Interviewer: The target is a bacterial carrier domain-containing protein: MRILEELEKVLLAEIAVGLGKTSLEPDEDLLEQGIIDSLGLMKLIAFMEKTFDIKIIDEEIIPENFQCLNSMVKLVEQQMQNQAV

The starting binder is: ERERERLRDFFGLDERTIRFLRRIDEAKAAKKKDPSERSLIEVFFKAVAEVRRMVEEGADDEAIDEFIAAL

Modelled complex:
């Protein structure tokens, strides 16, 4: 499963709709650009939990984990590793 | 209508939760601060987490509305 590709797709299709973006740089600051609002953040968390079969606990809902695509990939990878048997 | 079905079916988000999240965004916009300011972003990340927790725990609409109003 290509975590980066899945996260970029949902961001472009469901969260940053109407911004005219067709791609996102992996290190591009998404919070500073205002791309992710509160509904968008919850969409993203729900997508991560469902698609990757992980749990994002409240302590992980912090700006550092959602700063850019690479930060989100690391968050997902850590939870997949921590919750794997 | 179609958007509501997509949010429910694809993201597992009901209309109730979506309404609360939109109210958080309205509260953020009303702050008359730079929306990219780190302290404001941190406040609203915590608000999203708290609303998720309250919904999961079965809090009623009034309790969640009061939380958002206090932001």
């Amino acid at each position: 499963m290509r975590i980066l590709e899945e996260l970029e797709k949902v961001l472009l299709a469901e969260i940053a709709v109407g911004l005219g973006k067709t791609s996102l740089e992996p290190d591009e600051d998404l919070l500073e650009q205002g791309i992710i609002d509160s509904l968008g953040l919850m969409k993203l968390i729900a997508f991560m939990e469902k698609t990757f079969d992980i749990k994002i606990i409240d302590e992980e809902i912090i700006p550092e984990n959602f700063q850019c695509l690479n930060s989100m990939v690391k968050l997902v990878e850590q939870q997949m590793q921590n919750q794997a048997v | 209508e179609r958007e509501r079905e997509r949010l429910r079916d694809f993201f597992g988000l009901d209309e109730r939760t979506i309404r609360f999240l939109r109210r958080i965004d309205e509260a953020k916009a009303a702050k008359k601060k730079d929306p990219s300011e780190r302290s404001l972003i941190e406040v609203f990340f915590k608000a999203v987490a708290e609303v998720r927790r309250m919904v999961e725990e079965g809090a009623d609409d009034e309790a969640i509305d009061e939380f958002i109003a206090a932001l």

Designer: All structures and outcomes here are predictions, so experiments might show something different.

Interviewer: What does F45P/R53Q do to the starting design?

Designer: Predicted affinity falls. In binder helix 3, Phe45 rests against the target's Leu31, Leu41, Ile61, Ile62, Pro63 and Phe66. Proline loses Leu31 and Phe66 and, lacking a backbone NH, may strain the helix. Binder position 53 only grazes target Asp58 either way.

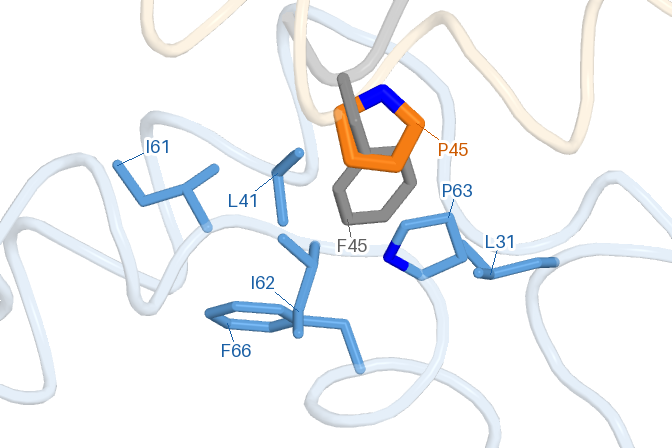
F45P near target Leu31, Pro63 and Phe66, with the old side chain gray, the new one orange and target residues blue. The close-ups each come from a single predicted structure, whose polar contacts are dashed; some don't hold up in repeat predictions, and the text doesn't count them.

Interviewer: And R6K/V48Q?

Designer: It underperforms in silico. Lys6 in binder helix 1 keeps the salt bridge to target Glu14. Gln48 in helix 3 still meets target Ser38 and Leu41, but burying an amide without a hydrogen-bond partner is probably costly.

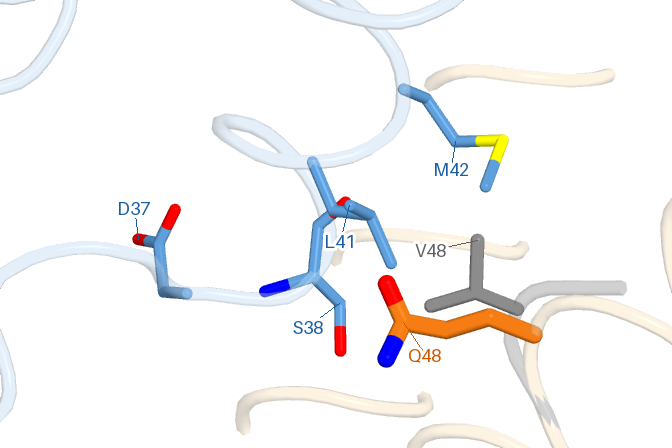
V48Q beside target Ser38 and Leu41.

Interviewer: How does D25F/R52A fare?

Designer: Predicted affinity falls sharply, and no reliable binding arrangement emerges. Asp25 in binder helix 2 normally hydrogen-bonds to target Ser38, while binder Arg52 forms salt bridges with target Glu49 and Asp58. Neither replacement can make those bonds, so either could be responsible.

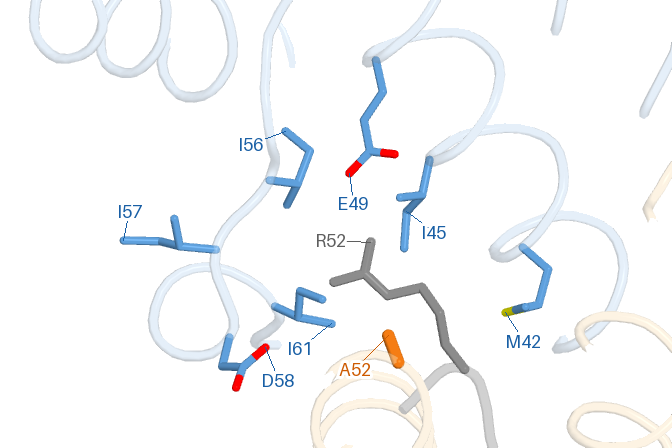
R52A with target Met42, Glu49 and Asp58.

Interviewer: What about L7S/R22E?

Designer: Predicted affinity is about unchanged. In binder helix 1, Ser7 trades leucine's packing against target Lys43 for a hydrogen bond, perhaps an even exchange. Binder position 22 has no lasting target contact. The starting design stays.

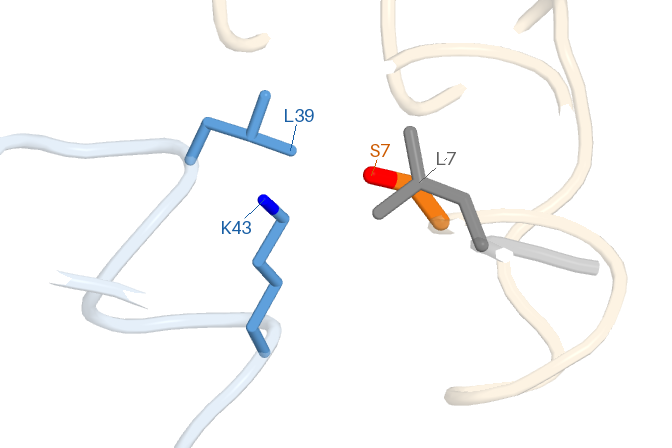
L7S near target Leu39 and Lys43.

Interviewer: What comes of I18Q/I24H?

Designer: A large decrease in predicted affinity. In binder helix 2, Gln18 still touches target Leu39, while His24 largely loses isoleucine's contact with target Ser38. Binder Arg6 also loses its salt bridge. More polar side chains may suit this face poorly.

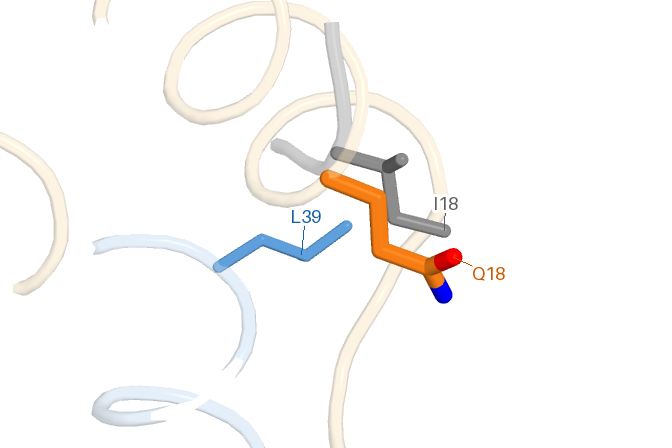
I18Q beside target Leu39.

Interviewer: And the step E3D/I41L/F45H?

Designer: It underperforms badly in silico, with no dependable placement on the target. Beforehand, binder Glu3 only skims target Lys43, and binder Ile41 lies against target Leu31 and Pro63. Putting polar His45 into a hydrophobic patch is a plausible cause, though it is not isolated.

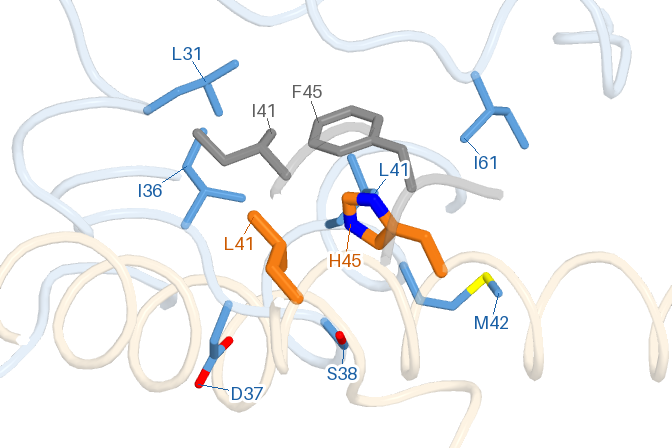
F45H and I41L laid onto the earlier design's pose, near target Leu31, Leu41 and Ile61.

Interviewer: What happens with I24M/F45L?

Designer: Predicted affinity decreases. Binder Met24 hardly reaches target Ser38, and binder Leu45 keeps its patch except for target Phe66. Binder Arg38 also loses its hydrogen bond to target Gln67. Which loss matters is unclear.

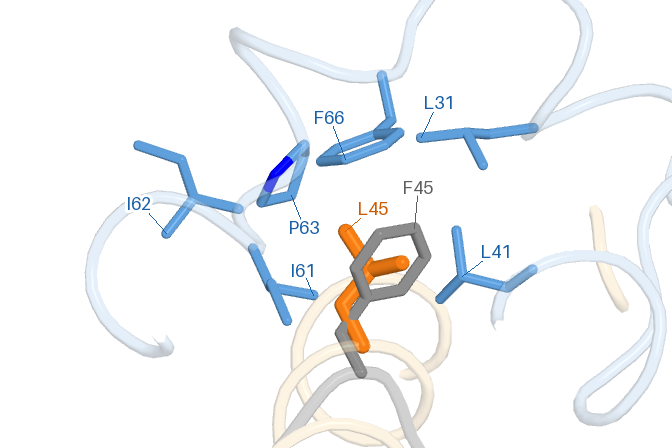
F45L among target Leu31, Ile61 and Phe66.

Interviewer: How about R6Q/L21R?

Designer: Predicted affinity falls steeply. Binder Gln6 has a hydrogen bond to target Glu14 in place of the salt bridge. In binder helix 2, Arg21 hydrogen-bonds through its backbone to target Ser38 and keeps leucine's contacts with target Leu39 and Met42, where a charge is probably unwelcome.

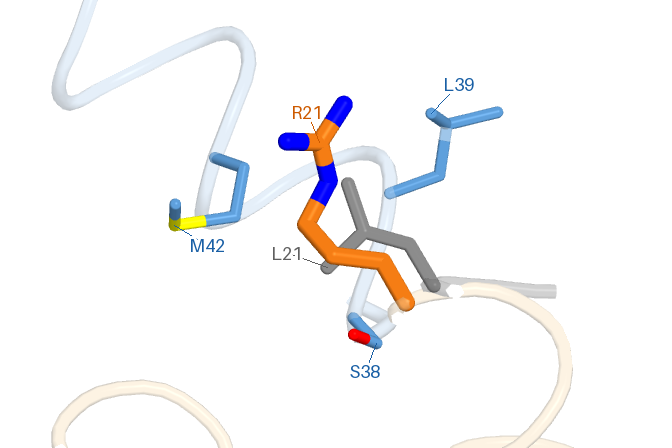
L21R with target Ser38, Leu39 and Met42.

Interviewer: What does L13I/V48Y/R52Y give?

Designer: It underperforms in silico. Ile13, in a binder loop, retains contact with target Met42 and Lys43. Binder Tyr48 reaches further, to target Met42, Ile45 and Ile61. Binder Tyr52 hydrogen-bonds to target Glu49 but gives up arginine's salt bridges, which the extra packing may not repay.

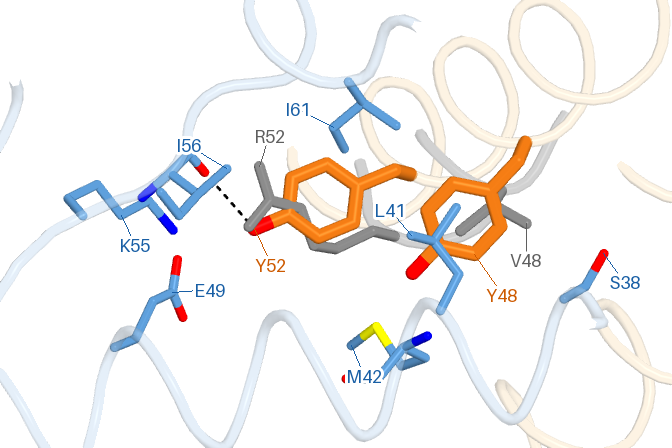
R52Y and V48Y near target Met42, Glu49 and Ile61.

Interviewer: And R23M/R38Q/D65E?

Designer: Predicted affinity holds roughly steady, so these changes are not kept. Binder positions 23 and 65 make no stable target contact. Gln38 in helix 3 loses the hydrogen bond to target Gln67, which seems dispensable.

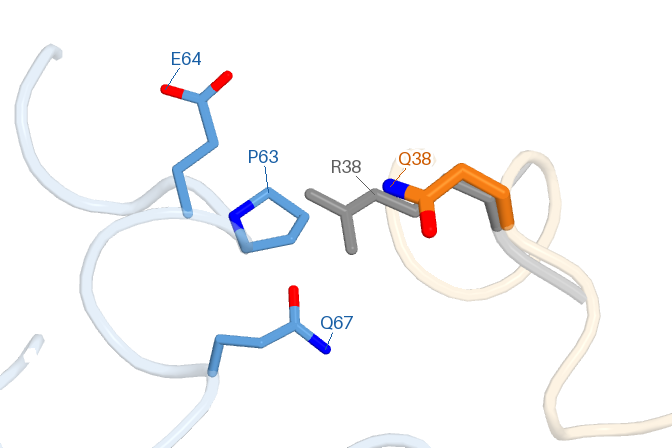
R38Q near target Pro63, Glu64 and Gln67.

Interviewer: How does L13I/F44M do?

Designer: Predicted affinity rises, making this the best design so far. In binder helix 3, Met44 settles against target Asp37 and Ser38, where phenylalanine has no persistent contact. Binder Ile13 keeps leucine's partners, and binder Leu7 gains target Leu39. Flexible methionine may fit better, but the credit cannot be separated. Both changes carry forward.

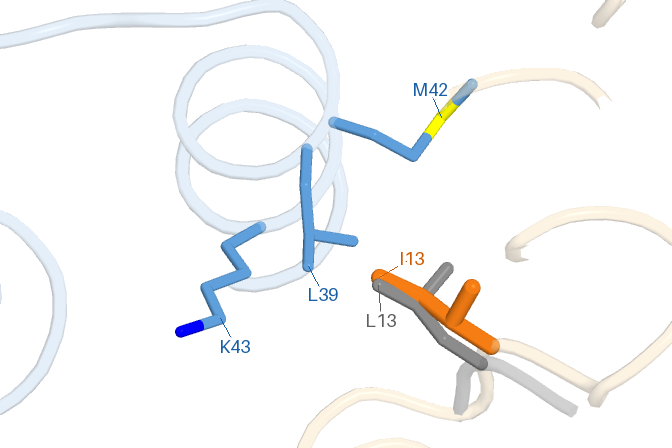
L13I beside target Leu39, Met42 and Lys43.

Interviewer: On that design, what about F45M/V48I?

Designer: It performs about the same in silico and is not kept. Binder Met45 reaches the same patch as phenylalanine, and binder Ile48 still meets target Ser38 and Leu41. Both hydrophobic replacements appear tolerated.

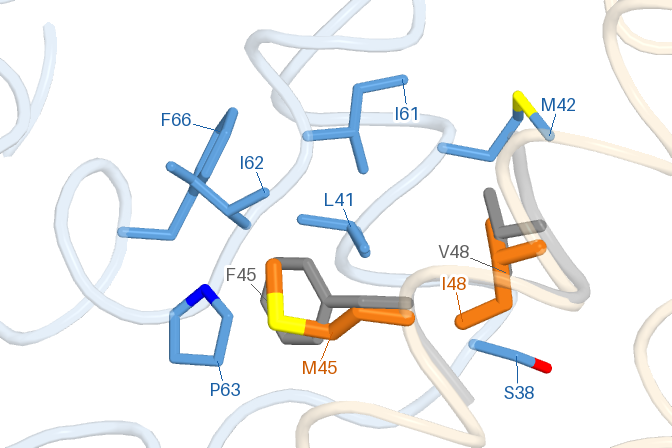
F45M and V48I with target Ser38, Leu41 and Phe66.

Interviewer: And R38T/R52Q?

Designer: Predicted affinity decreases. In the best design so far, binder Arg38 contacts target Pro63, Glu64 and Gln67, and threonine loses them all. Binder Gln52 keeps the hydrogen bond to target Ile56's backbone but loses Met42 and the salt bridges to Glu49 and Asp58. Since replacing Arg38 is tolerated in an earlier step, position 52 is the likelier cause.

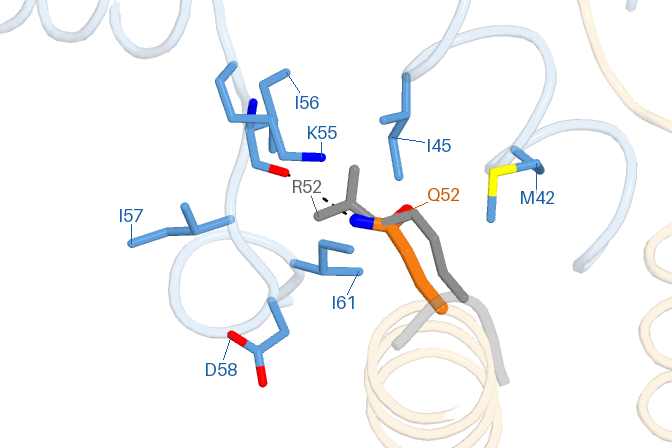
R52Q near target Met42, Ile56 and Asp58.

Interviewer: What follows from R38Y/F45M?

Designer: Little movement in predicted affinity, so neither change is adopted. Binder Tyr38 loses the salt bridge to target Glu64 but hydrogen-bonds to target Asp29 and Gln67. Binder Met45 again preserves phenylalanine's contacts.

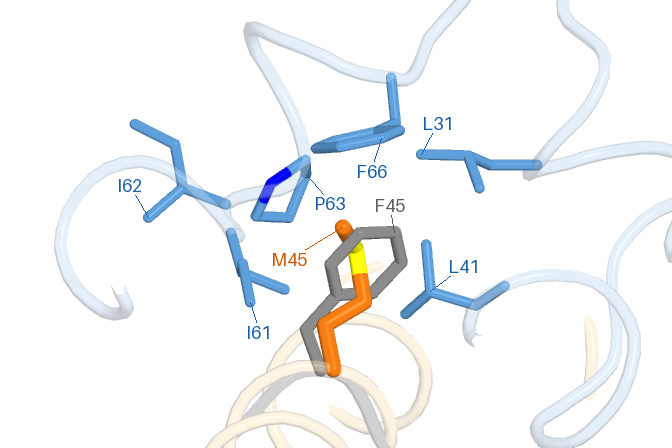
F45M among target Leu31, Leu41 and Phe66.

Interviewer: What about R23M/F45V/E56R?

Designer: It outperforms the best design so far in silico, and all three changes carry forward. In binder helix 3, Glu56 pairs with target Lys55, whereas Arg56 pairs with target Asp58. Binder Val45 loses target Leu31 and Phe66 but holds the rest of the patch, and binder Met23 stays off the interface. The new salt bridge may outweigh the lost packing, though no step tests it alone.

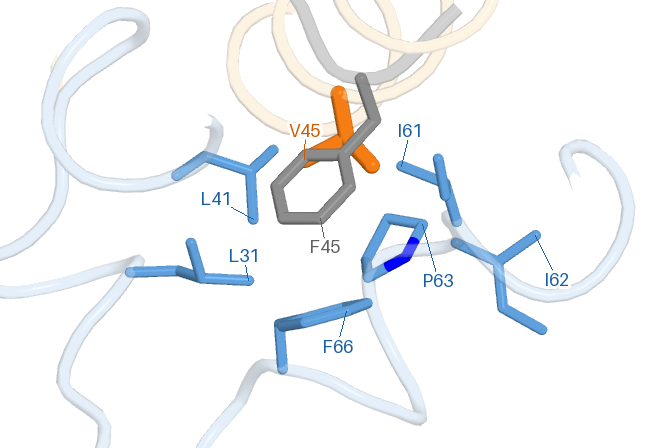
F45V with target Leu31, Ile61 and Phe66.

Interviewer: And I18R/E37R?

Designer: Predicted affinity falls by a wide margin. Arg37, in a binder loop, gains a hydrogen bond to target Glu32's backbone. Binder Arg18 presses on target Leu39, which isoleucine now only brushes, and binder Leu7 loses target Leu39 and Lys43. As with glutamine, a polar residue at 18 may disturb nearby packing.

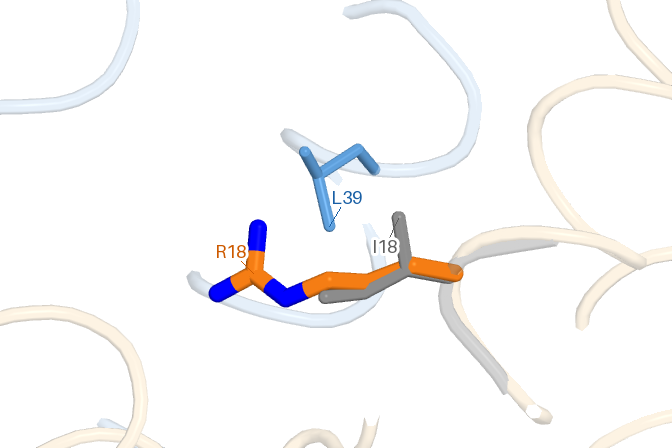
I18R beside target Leu39.

Interviewer: Which design is best overall?

Designer: The one carrying L13I/R23M/F44M/F45V/E56R, which far outperforms the start in silico and has a confidently predicted interface: ERERERLRDFFGIDERTIRFLRMIDEAKAAKKKDPSERSLIEVMVKAVAEVRRMVREGADDEAIDEFIAAL

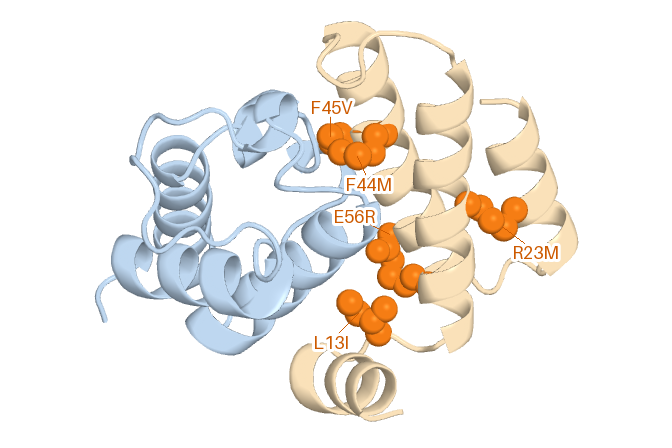
The final complex, with the target pale blue, the binder pale orange and side chains that differ from the start as orange spheres.

Interviewer: What does this target want from a binder?

Designer: The predictions favor hydrophobic packing bordered by matched charges, although the changes come in groups, so each preference is an inference. Binder Leu7, Ile13 and Leu21 cover the target's Leu39, Met42 and Lys43, with binder Phe10 and Phe11 alongside. Binder positions 41, 45 and 48 cover target Leu31, Leu41 and Ile61 to Pro63. Position 45 accommodates phenylalanine, methionine or valine, and 48 valine or isoleucine. Binder Met44 and the hydrogen-bonding Asp25 meet target Ser38.

Positive side chains are favored facing the target's acids: binder Arg52 at Glu49 and Asp58, Arg56 at Asp58, and Arg6 at Glu14. Binder positions 22, 23, 38 and 65 look more forgiving. The predictions argue against removing Arg52, putting proline at 45, or placing polar or charged side chains at binder positions 18, 21, 45 and 48.